# Sequence changes in a minibinder against a DUF4440 domain-containing protein

The target was a DUF4440 domain-containing protein from unclassified *Rhodococcus*; the sequence used may be only one domain of it. The binder was a 63-residue minibinder of three helices. Every structure and every binding effect described here was computed; none was measured.

Target sequence: MAIEHVIGLEKALLDPATRSSQTELDRLLDPSFEEIGASGRLWTRREMIAALIDAPESEPIKSANFNGRRIADDIVHVTYETWHEDRHARRSSWWRRVDAGWTLLFHQGTPIQAVARKRSADIKTALPR

Starting binder sequence: MSEKARREREEIERLIREIRERAKSEEDYKDLTKAEFWFDMFPPSFTLKKAKEILERVKRRNQ

Here is the predicted structure of the unmutated complex.
Amino acid sequence: MAIEHVIGLEKALLDPATRSSQTELDRLLDPSFEEIGASGRLWTRREMIAALIDAPESEPIKSANFNGRRIADDIVHVTYETWHEDRHARRSSWWRRVDAGWTLLFHQGTPIQAVARKRSADIKTALPR
Amino acid sequence: MSEKARREREEIERLIREIRERAKSEEDYKDLTKAEFWFDMFPPSFTLKKAKEILERVKRRNQ
Repeated sequence: MAIEHVIGLEKALLDPATRSSQTELDRLLDPSFEEIGASGRLWTRREMIAALIDAPESEPIKSANFNGRRIADDIVHVTYETWHEDRHARRSSWWRRVDAGWTLLFHQGTPIQAVARKRSADIKTALPR
Repeated sequence: MSEKARREREEIERLIREIRERAKSEEDYKDLTKAEFWFDMFPPSFTLKKAKEILERVKRRNQ
């Protein structure tokens, strides 16, 4: 199923072996791929590949709560969460069908920050949602 | 973010500023871009050592 397949590709891009492989990155990233970083800076495909190949060693990125939606015959939108040390983020990816496969067009991760104590109390007393 | 992560980010920012001040060649600017990417995309505990390595590489190139 296309959605399950695309989620599998998204998970592969989190794997250190994939992220350090020029061949795999070339296969999975659309020629026009761009990413918005945590700072709001736009990163190009070329900048990202160059930086990932030479990247620091890191612990594996943990991920969960994947959801995929087929927006069009050739577009799947994936959302999910990641944890990398104390960085917690919600992520959004747009994948496009190309010939017999899928490539990643766009990615953005948005940091998830802990809710302040007052805000947590407000949420608790504002039931049900 | 933790106090440790905050201090590490501040140190990486200082390293990136020094790299930027020293950069002259195309290769130096490519190294600067990598450091900036890692700062944006990776936890600081993973980036700090690599940023120091970049600075030393740029220094050697520009003696």

The site on the target combined a helical stretch from Glu47 to Asp54, the loop after it, and a group of strands carrying Trp43, His84 and Arg87. The binder met it mainly with helix 2 and the loop that followed. Binder Lys34 paired with target Asp54, binder Glu36 with target Arg41, and binder Phe37 and Trp38 covered the target helix. Binder Asp40 hydrogen-bonded around target Ser39, while binder Phe42 and Phe46 filled the loop region. This starting binder was the first current lead.

## 1. D40P + M41H + F46P

It seems that the D40P + M41H + F46P variant would bind the target far less strongly than the current lead, which was therefore kept. Asp40, at the end of helix 2, had used its side chain to hydrogen-bond with target Ala38, Ser39 and Trp43. Pro40 kept only a backbone hydrogen bond to target Arg87. His41 gave up the contact with target Glu35, and Pro46 touched only target Pro56. The likeliest reason is that proline has no polar side chain to replace the aspartate's hydrogen bonds, although the three mutations were not separated.

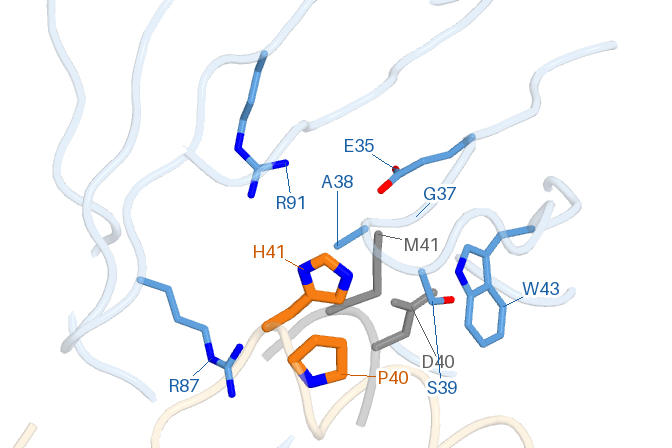
Close-up of D40P and M41H, with the old side chains gray, the new ones orange and target residues Glu35, Gly37, Ala38, Ser39, Trp43, Arg87 and Arg91 blue. These views use one predicted model apiece and draw its polar contacts as dashes; the text goes by what most predictions agree on, which may be fewer bonds.

## 2. A5L + F39R + S45A

Variant A5L + F39R + S45A, modelled against the target, showed a large predicted loss in affinity, and the current lead stayed in place. Ala5 in helix 1 had only grazed target Asp86, and Leu5 made no lasting contact. On helix 2, Arg39 came near target Arg41, a residue of the same charge. In the loop, Ala45 lost the hydrogen bond that Ser45 had made to target Glu85. Repulsion between the two arginines may have contributed, but the result belongs to the whole set.

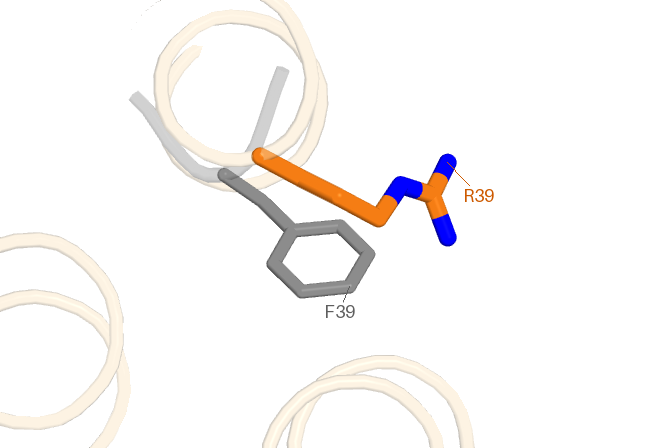
Close-up of F39R, with no target residue close enough to be drawn.

## 3. K34Y

In terms of binding the target, K34Y presumably made the binder far inferior to the current lead, which was retained. Lys34 in helix 2 had formed a salt bridge with target Asp54 and rested against target Ala50 and Ala51. The variant could not be placed reliably, so the surroundings of Tyr34 could not be read. Tyrosine carries no positive charge to pair with the aspartate, which probably accounts for part of the loss.

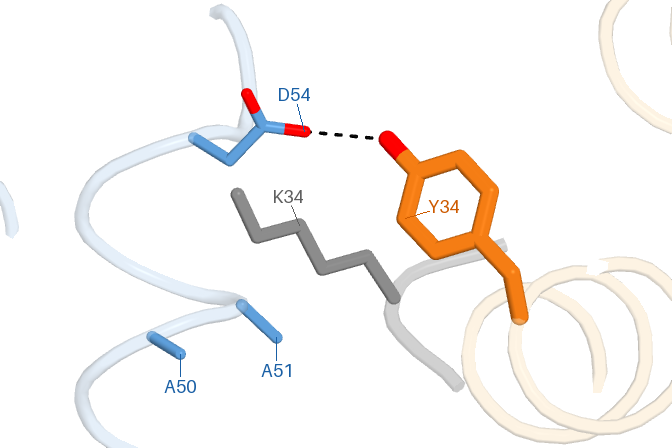
Close-up of K34Y, with target residues Ala50, Ala51 and Asp54.

## 4. E53R

In the E53R variant, the interaction with the target was predicted to be strengthened, and this design became the current lead. Glu53 in helix 3 had made no lasting contact, whereas Arg53 formed a salt bridge with target Glu57. Nearby, binder Trp38 gained contact with target Ala51 and lost target Pro56. The gain plausibly came from placing a positive charge, in exchange for a negative one, beside an acidic target residue.

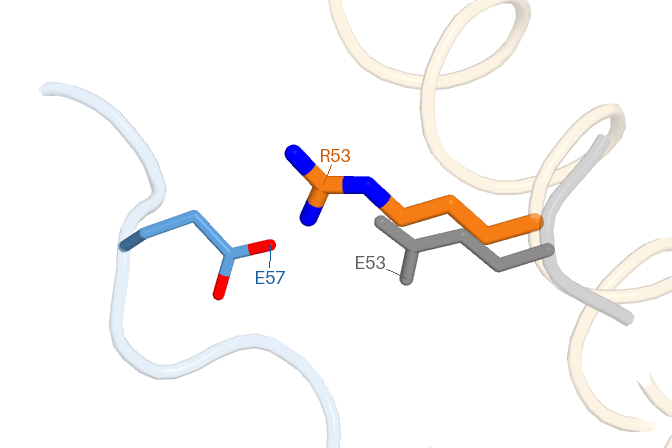
Close-up of E53R, with target residue Glu57.

## 5. F42I + F46E + R53K

It seems that the F42I + F46E + R53K variant would bind the target far less strongly than the current lead, so E53R was kept. Phe42 had filled a patch formed by target Leu52, Ala55, Ser58 and His84; Ile42 made only light contacts. Glu46 sat against target Glu57, a residue of like charge, and Lys53 lost the salt bridge that Arg53 had made there. An unfavorable charge at position 46 may have added to the loss, but no single mutation could be held responsible.

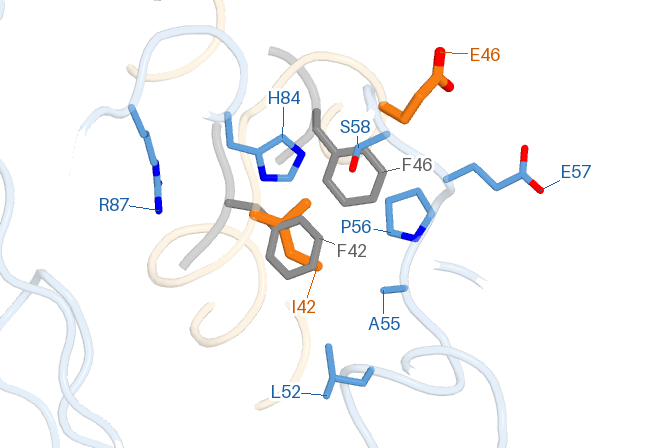
Close-up of F42I and F46E, with target residues Leu52, Ala55, Pro56, Glu57, Ser58, His84 and Arg87.

## 6. A5R + F42E + P44K

Variant A5R + F42E + P44K, modelled against the target, showed a large predicted loss in affinity, and the current lead was unchanged. Arg5 made no lasting contact. Glu42 hydrogen-bonded to target Ser58 and His84, but it gave up the nonpolar contacts of Phe42 and lay near the like-charged target Glu85. Lys44 settled against target Asp86, an apparently suitable partner. The new polar contacts evidently did not compensate, perhaps because a charged side chain had replaced a large aromatic one.

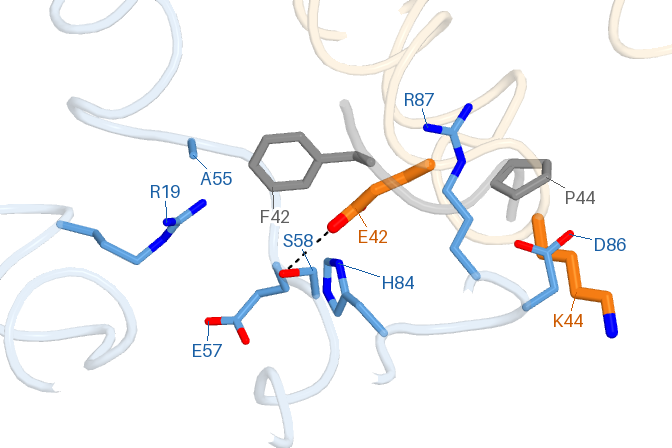
Close-up of F42E and P44K, with target residues Arg19, Ala55, Glu57, Ser58, His84, Asp86 and Arg87.

## 7. F37L + M41A + F46M

In terms of binding the target, F37L + M41A + F46M presumably made the binder far inferior to the current lead, which was carried forward again. Leu37 still covered target Trp43, Met48 and Ala51, and also reached Glu47. Ala41 exchanged target Glu35 for Trp43 and Met48. Met46, however, only brushed target Glu85, where Phe46 had rested on Ala55, Glu57 and Ser58. The binder also shifted on the target. Reduced contact at position 46 may have mattered, but the mutations were tested only together.

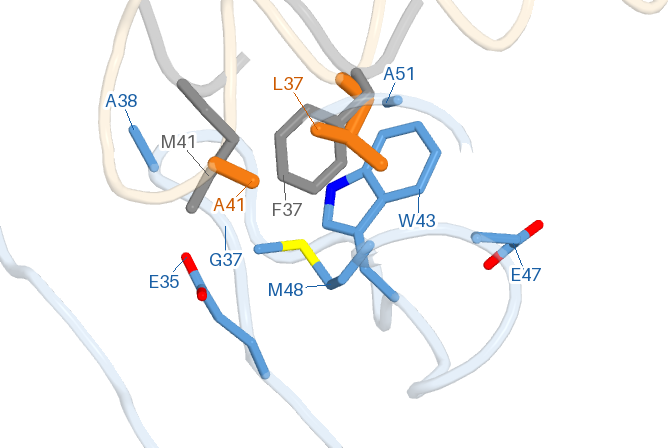
Close-up of F37L and M41A, with target residues Glu35, Gly37, Ala38, Trp43, Glu47, Met48 and Ala51.

## 8. K34V + P43R + F46L

In the K34V + P43R + F46L variant, the interaction with the target was predicted to be greatly weakened, and the current lead remained. Val34 stayed against target Ala51 and Asp54 but could not form the salt bridge of Lys34. Arg43 gained a salt bridge with target Glu57 and a hydrogen bond to His84, yet approached the like-charged Arg19. Leu46 made only marginal contacts, and the whole binder moved. Loss of the lysine's charge is a plausible contributor, not an isolated cause.

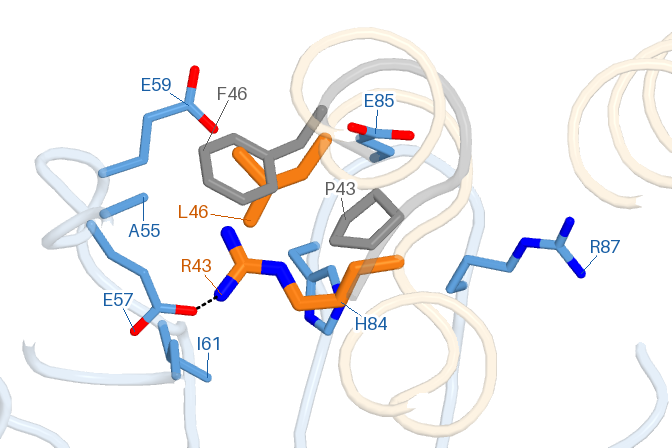
Close-up of P43R and F46L, with target residues Ala55, Glu57, Glu59, Ile61, His84, Glu85 and Arg87.

## 9. K34R

It seems that the K34R variant would bind the target far less strongly than the current lead, which was not replaced. Arg34 preserved the salt bridge with target Asp54 but lost the contacts of Lys34 with Ala50 and Ala51. Binder Trp38 also lost its hydrogen bond to the backbone of target Ala51. Positive charge alone was thus not enough in the model; the larger arginine head group may have fitted less well beside the small alanines.

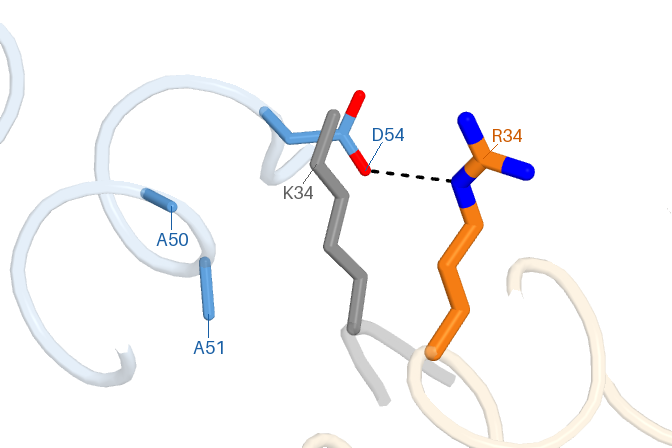
Close-up of K34R, with target residues Ala50, Ala51 and Asp54.

## 10. K34L

Variant K34L, modelled against the target, showed a large predicted loss in affinity, and Lys34 was kept in the current lead. No trustworthy placement was obtained, so the contacts of Leu34 remained unknown. Leucine is nonpolar and could not have reproduced the lysine's salt bridge with target Asp54, which offers a reasonable partial explanation.

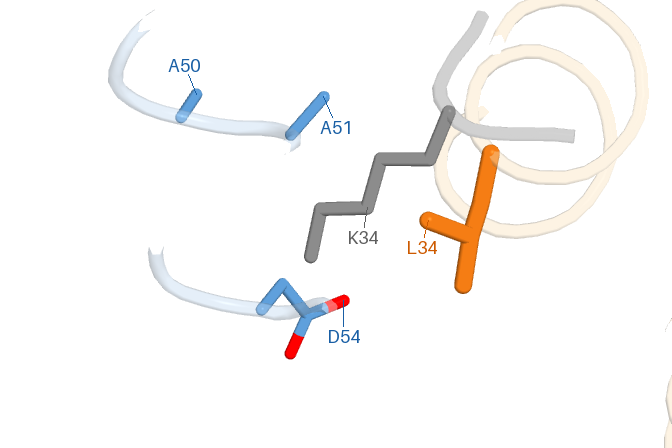
Close-up of K34L, with target residues Ala50, Ala51 and Asp54.

## 11. F46S

In terms of binding the target, F46S presumably made the binder far inferior to the current lead, which again stood. Phe46, in the loop before helix 3, had covered target Ala55, Glu57 and Ser58. Ser46 made no lasting contact. The binder shifted, and Lys34 lost target Ala50 and Ala51, while binder Arg20 gained hydrogen bonds to Ser39. The small, polar serine probably could not replace the nonpolar surface of phenylalanine.

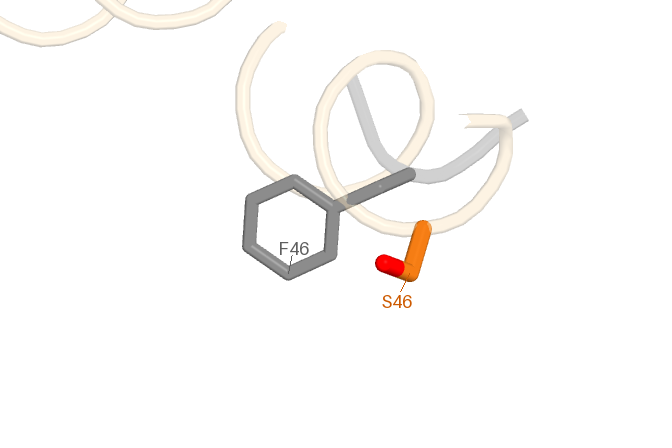
Close-up of F46S, with the old binder laid onto the new pose and no target residue close enough to be drawn.

## 12. E36I

In the E36I variant, the interaction with the target was predicted to be greatly weakened, and the current lead was retained. Glu36 in helix 2 had formed a salt bridge with target Arg41. Ile36 still lay against that arginine but could not pair with its charge. The binder shifted, and Lys34 lost target Ala50 and Ala51. Loss of the opposite charge is the simplest explanation.

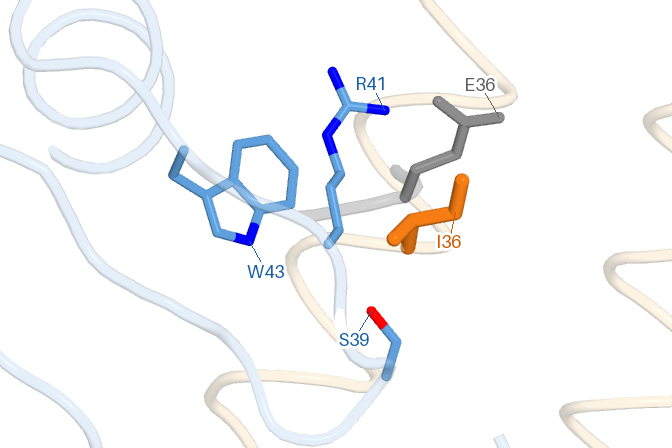
Close-up of E36I, with target residues Ser39, Arg41 and Trp43.

## 13. F46L

It seems that the F46L variant would bind the target about as strongly as the current lead, which was kept in the absence of a clear gain. Leu46 rested on target Pro56, Ser58 and Glu85, replacing the contacts of Phe46 with Ala55, Glu57 and Ser58. Binder Arg57 lost its salt bridge with target Asp54, while Trp38 and Phe42 each gained contact with Pro56. Leucine is also sizeable and nonpolar, which may be why the exchange was tolerated.

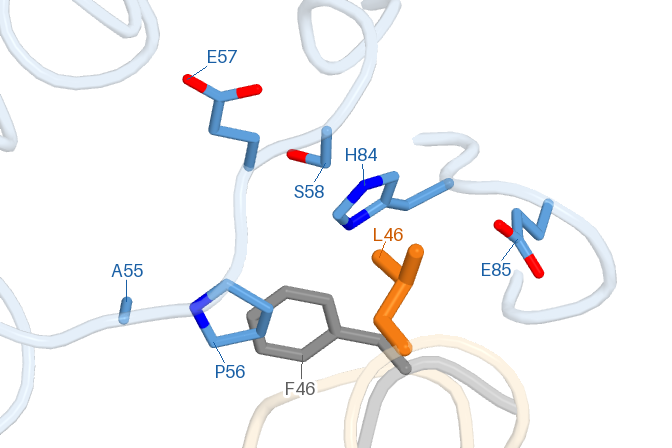
Close-up of F46L, with target residues Ala55, Pro56, Glu57, Ser58, His84 and Glu85.

## 14. F42I + F46D + K49R

Variant F42I + F46D + K49R, modelled against the target, showed a predicted gain in affinity and became the current lead, with E53R still present. The binder adopted a shifted position. Ile42 now lay against target Ala38, Gly109 and Pro111, and its backbone hydrogen-bonded to Arg91. The backbone of Asp46 hydrogen-bonded to target His84. Neither Lys49 nor Arg49 made a lasting contact. The nonpolar surroundings of Ile42 may have favored the new arrangement, but the gain could not be assigned to one mutation.

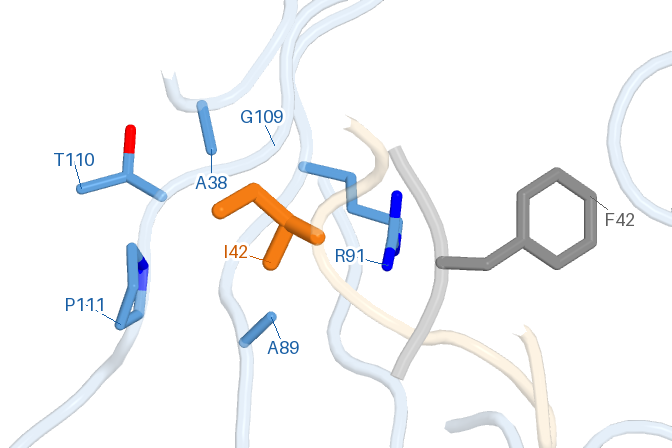
Close-up of F42I, with the old binder laid onto the new pose and target residues Ala38, Ala89, Arg91, Gly109, Thr110 and Pro111.

## 15. D40R

In terms of binding the target, D40R presumably made the binder far inferior to the current lead, which kept Asp40. That aspartate's side chain had hydrogen-bonded to target Ser39 and Trp43 and to the backbone of Ala38 and Ser39. The variant had no dependable placement, so any contacts of Arg40 were uncertain. A long, positively charged side chain was probably a poor substitute for a short, negative one in this setting.

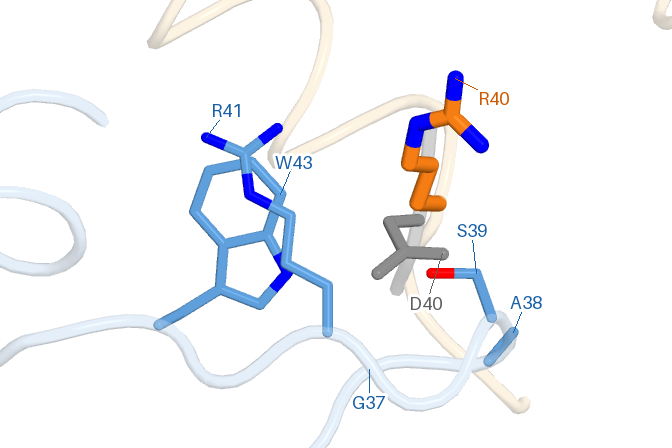
Close-up of D40R, with the variant laid onto the earlier design's pose and target residues Gly37, Ala38, Ser39, Arg41 and Trp43.

## 16. W38F + P43Y + Q63R

In the W38F + P43Y + Q63R variant, the interaction with the target was predicted to be weakened, and the current lead was left unchanged. Phe38 still covered target Ala51, Leu52 and Ala55 but lost the side-chain hydrogen bond of Trp38 to the backbone of Ala51. Tyr43 kept target Arg87 and added Pro111. Position 63 made no lasting contact before or after. The missing hydrogen bond may explain part of the loss, since phenylalanine has no polar group to replace it.

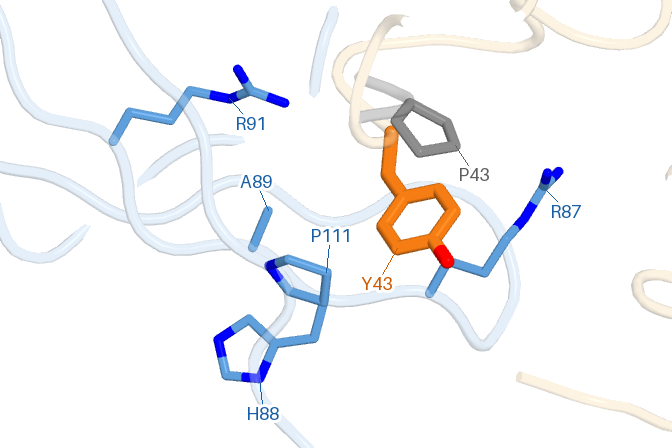
Close-up of P43Y, with target residues Arg87, His88, Ala89, Arg91 and Pro111.

## 17. M41Q

It seems that the M41Q variant would bind the target about as strongly as the current lead, which was retained. Met41 had lain against target Glu35 and Trp43; Gln41 instead hydrogen-bonded to Glu35. Binder Pro44 lost its contact with target Arg91. The new polar contact may have offset the lost packing.

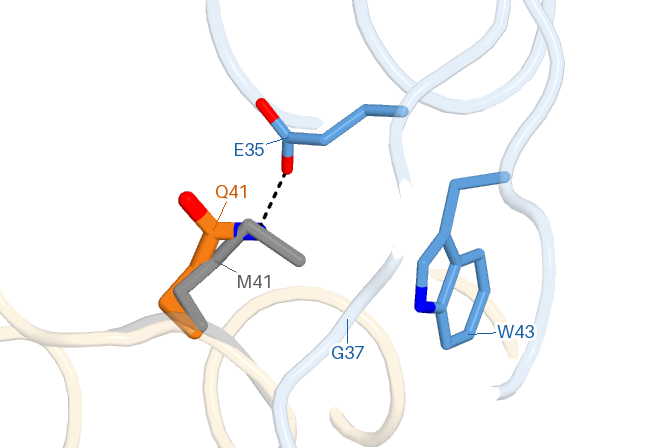
Close-up of M41Q, with target residues Glu35, Gly37 and Trp43.

## The final design

The overall best was the design carrying E53R together with F42I, F46D and K49R. Its predicted binding was far stronger than that of the starting binder, and its modelled interface was confident.

Final binder sequence: MSEKARREREEIERLIREIRERAKSEEDYKDLTKAEFWFDMIPPSDTLRKAKRILERVKRRNQ

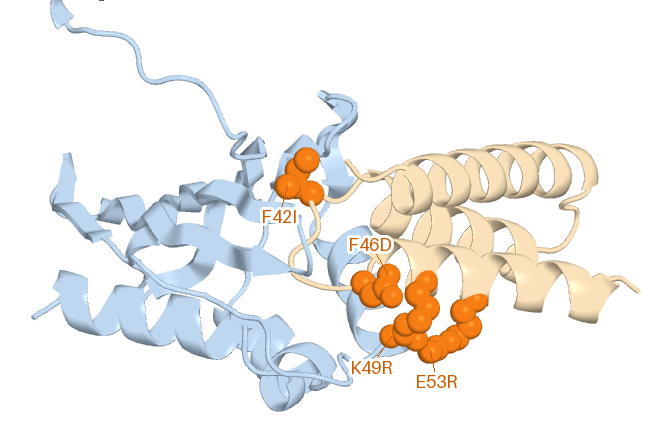
The whole final complex, with the target pale blue, the binder pale orange and the side chains that differ from the start shown as orange spheres.

## What this target wants from a binder

The predictions favored a helix 2 with precisely matched charges. Position 34 called for lysine: tyrosine, leucine and even arginine were each far worse alone. Position 36 favored a negative charge facing target Arg41, and position 40 favored aspartate beside target Ser39. Positions 37 and 38 supplied aromatic cover for the target helix. Tryptophan at 38 also offered a hydrogen bond, although its replacement was tested only in company.

The loop was more dependent on context. Position 42 lay in nonpolar surroundings, and isoleucine appeared in both a losing and a winning combination. At position 46, leucine matched phenylalanine and serine alone was far worse, yet aspartate was accepted within a combination that shifted the binder. Position 41 tolerated glutamine. In helix 3, arginine at position 53 was favored over glutamate near the acidic target Glu57, though that salt bridge was not among the final design's contacts.

The predictions therefore advise against removing the charges at positions 34 and 36, replacing Asp40, or placing arginine at position 39 near target Arg41, with the last caution resting on a combined test. Whether the final design binds in reality remains unknown.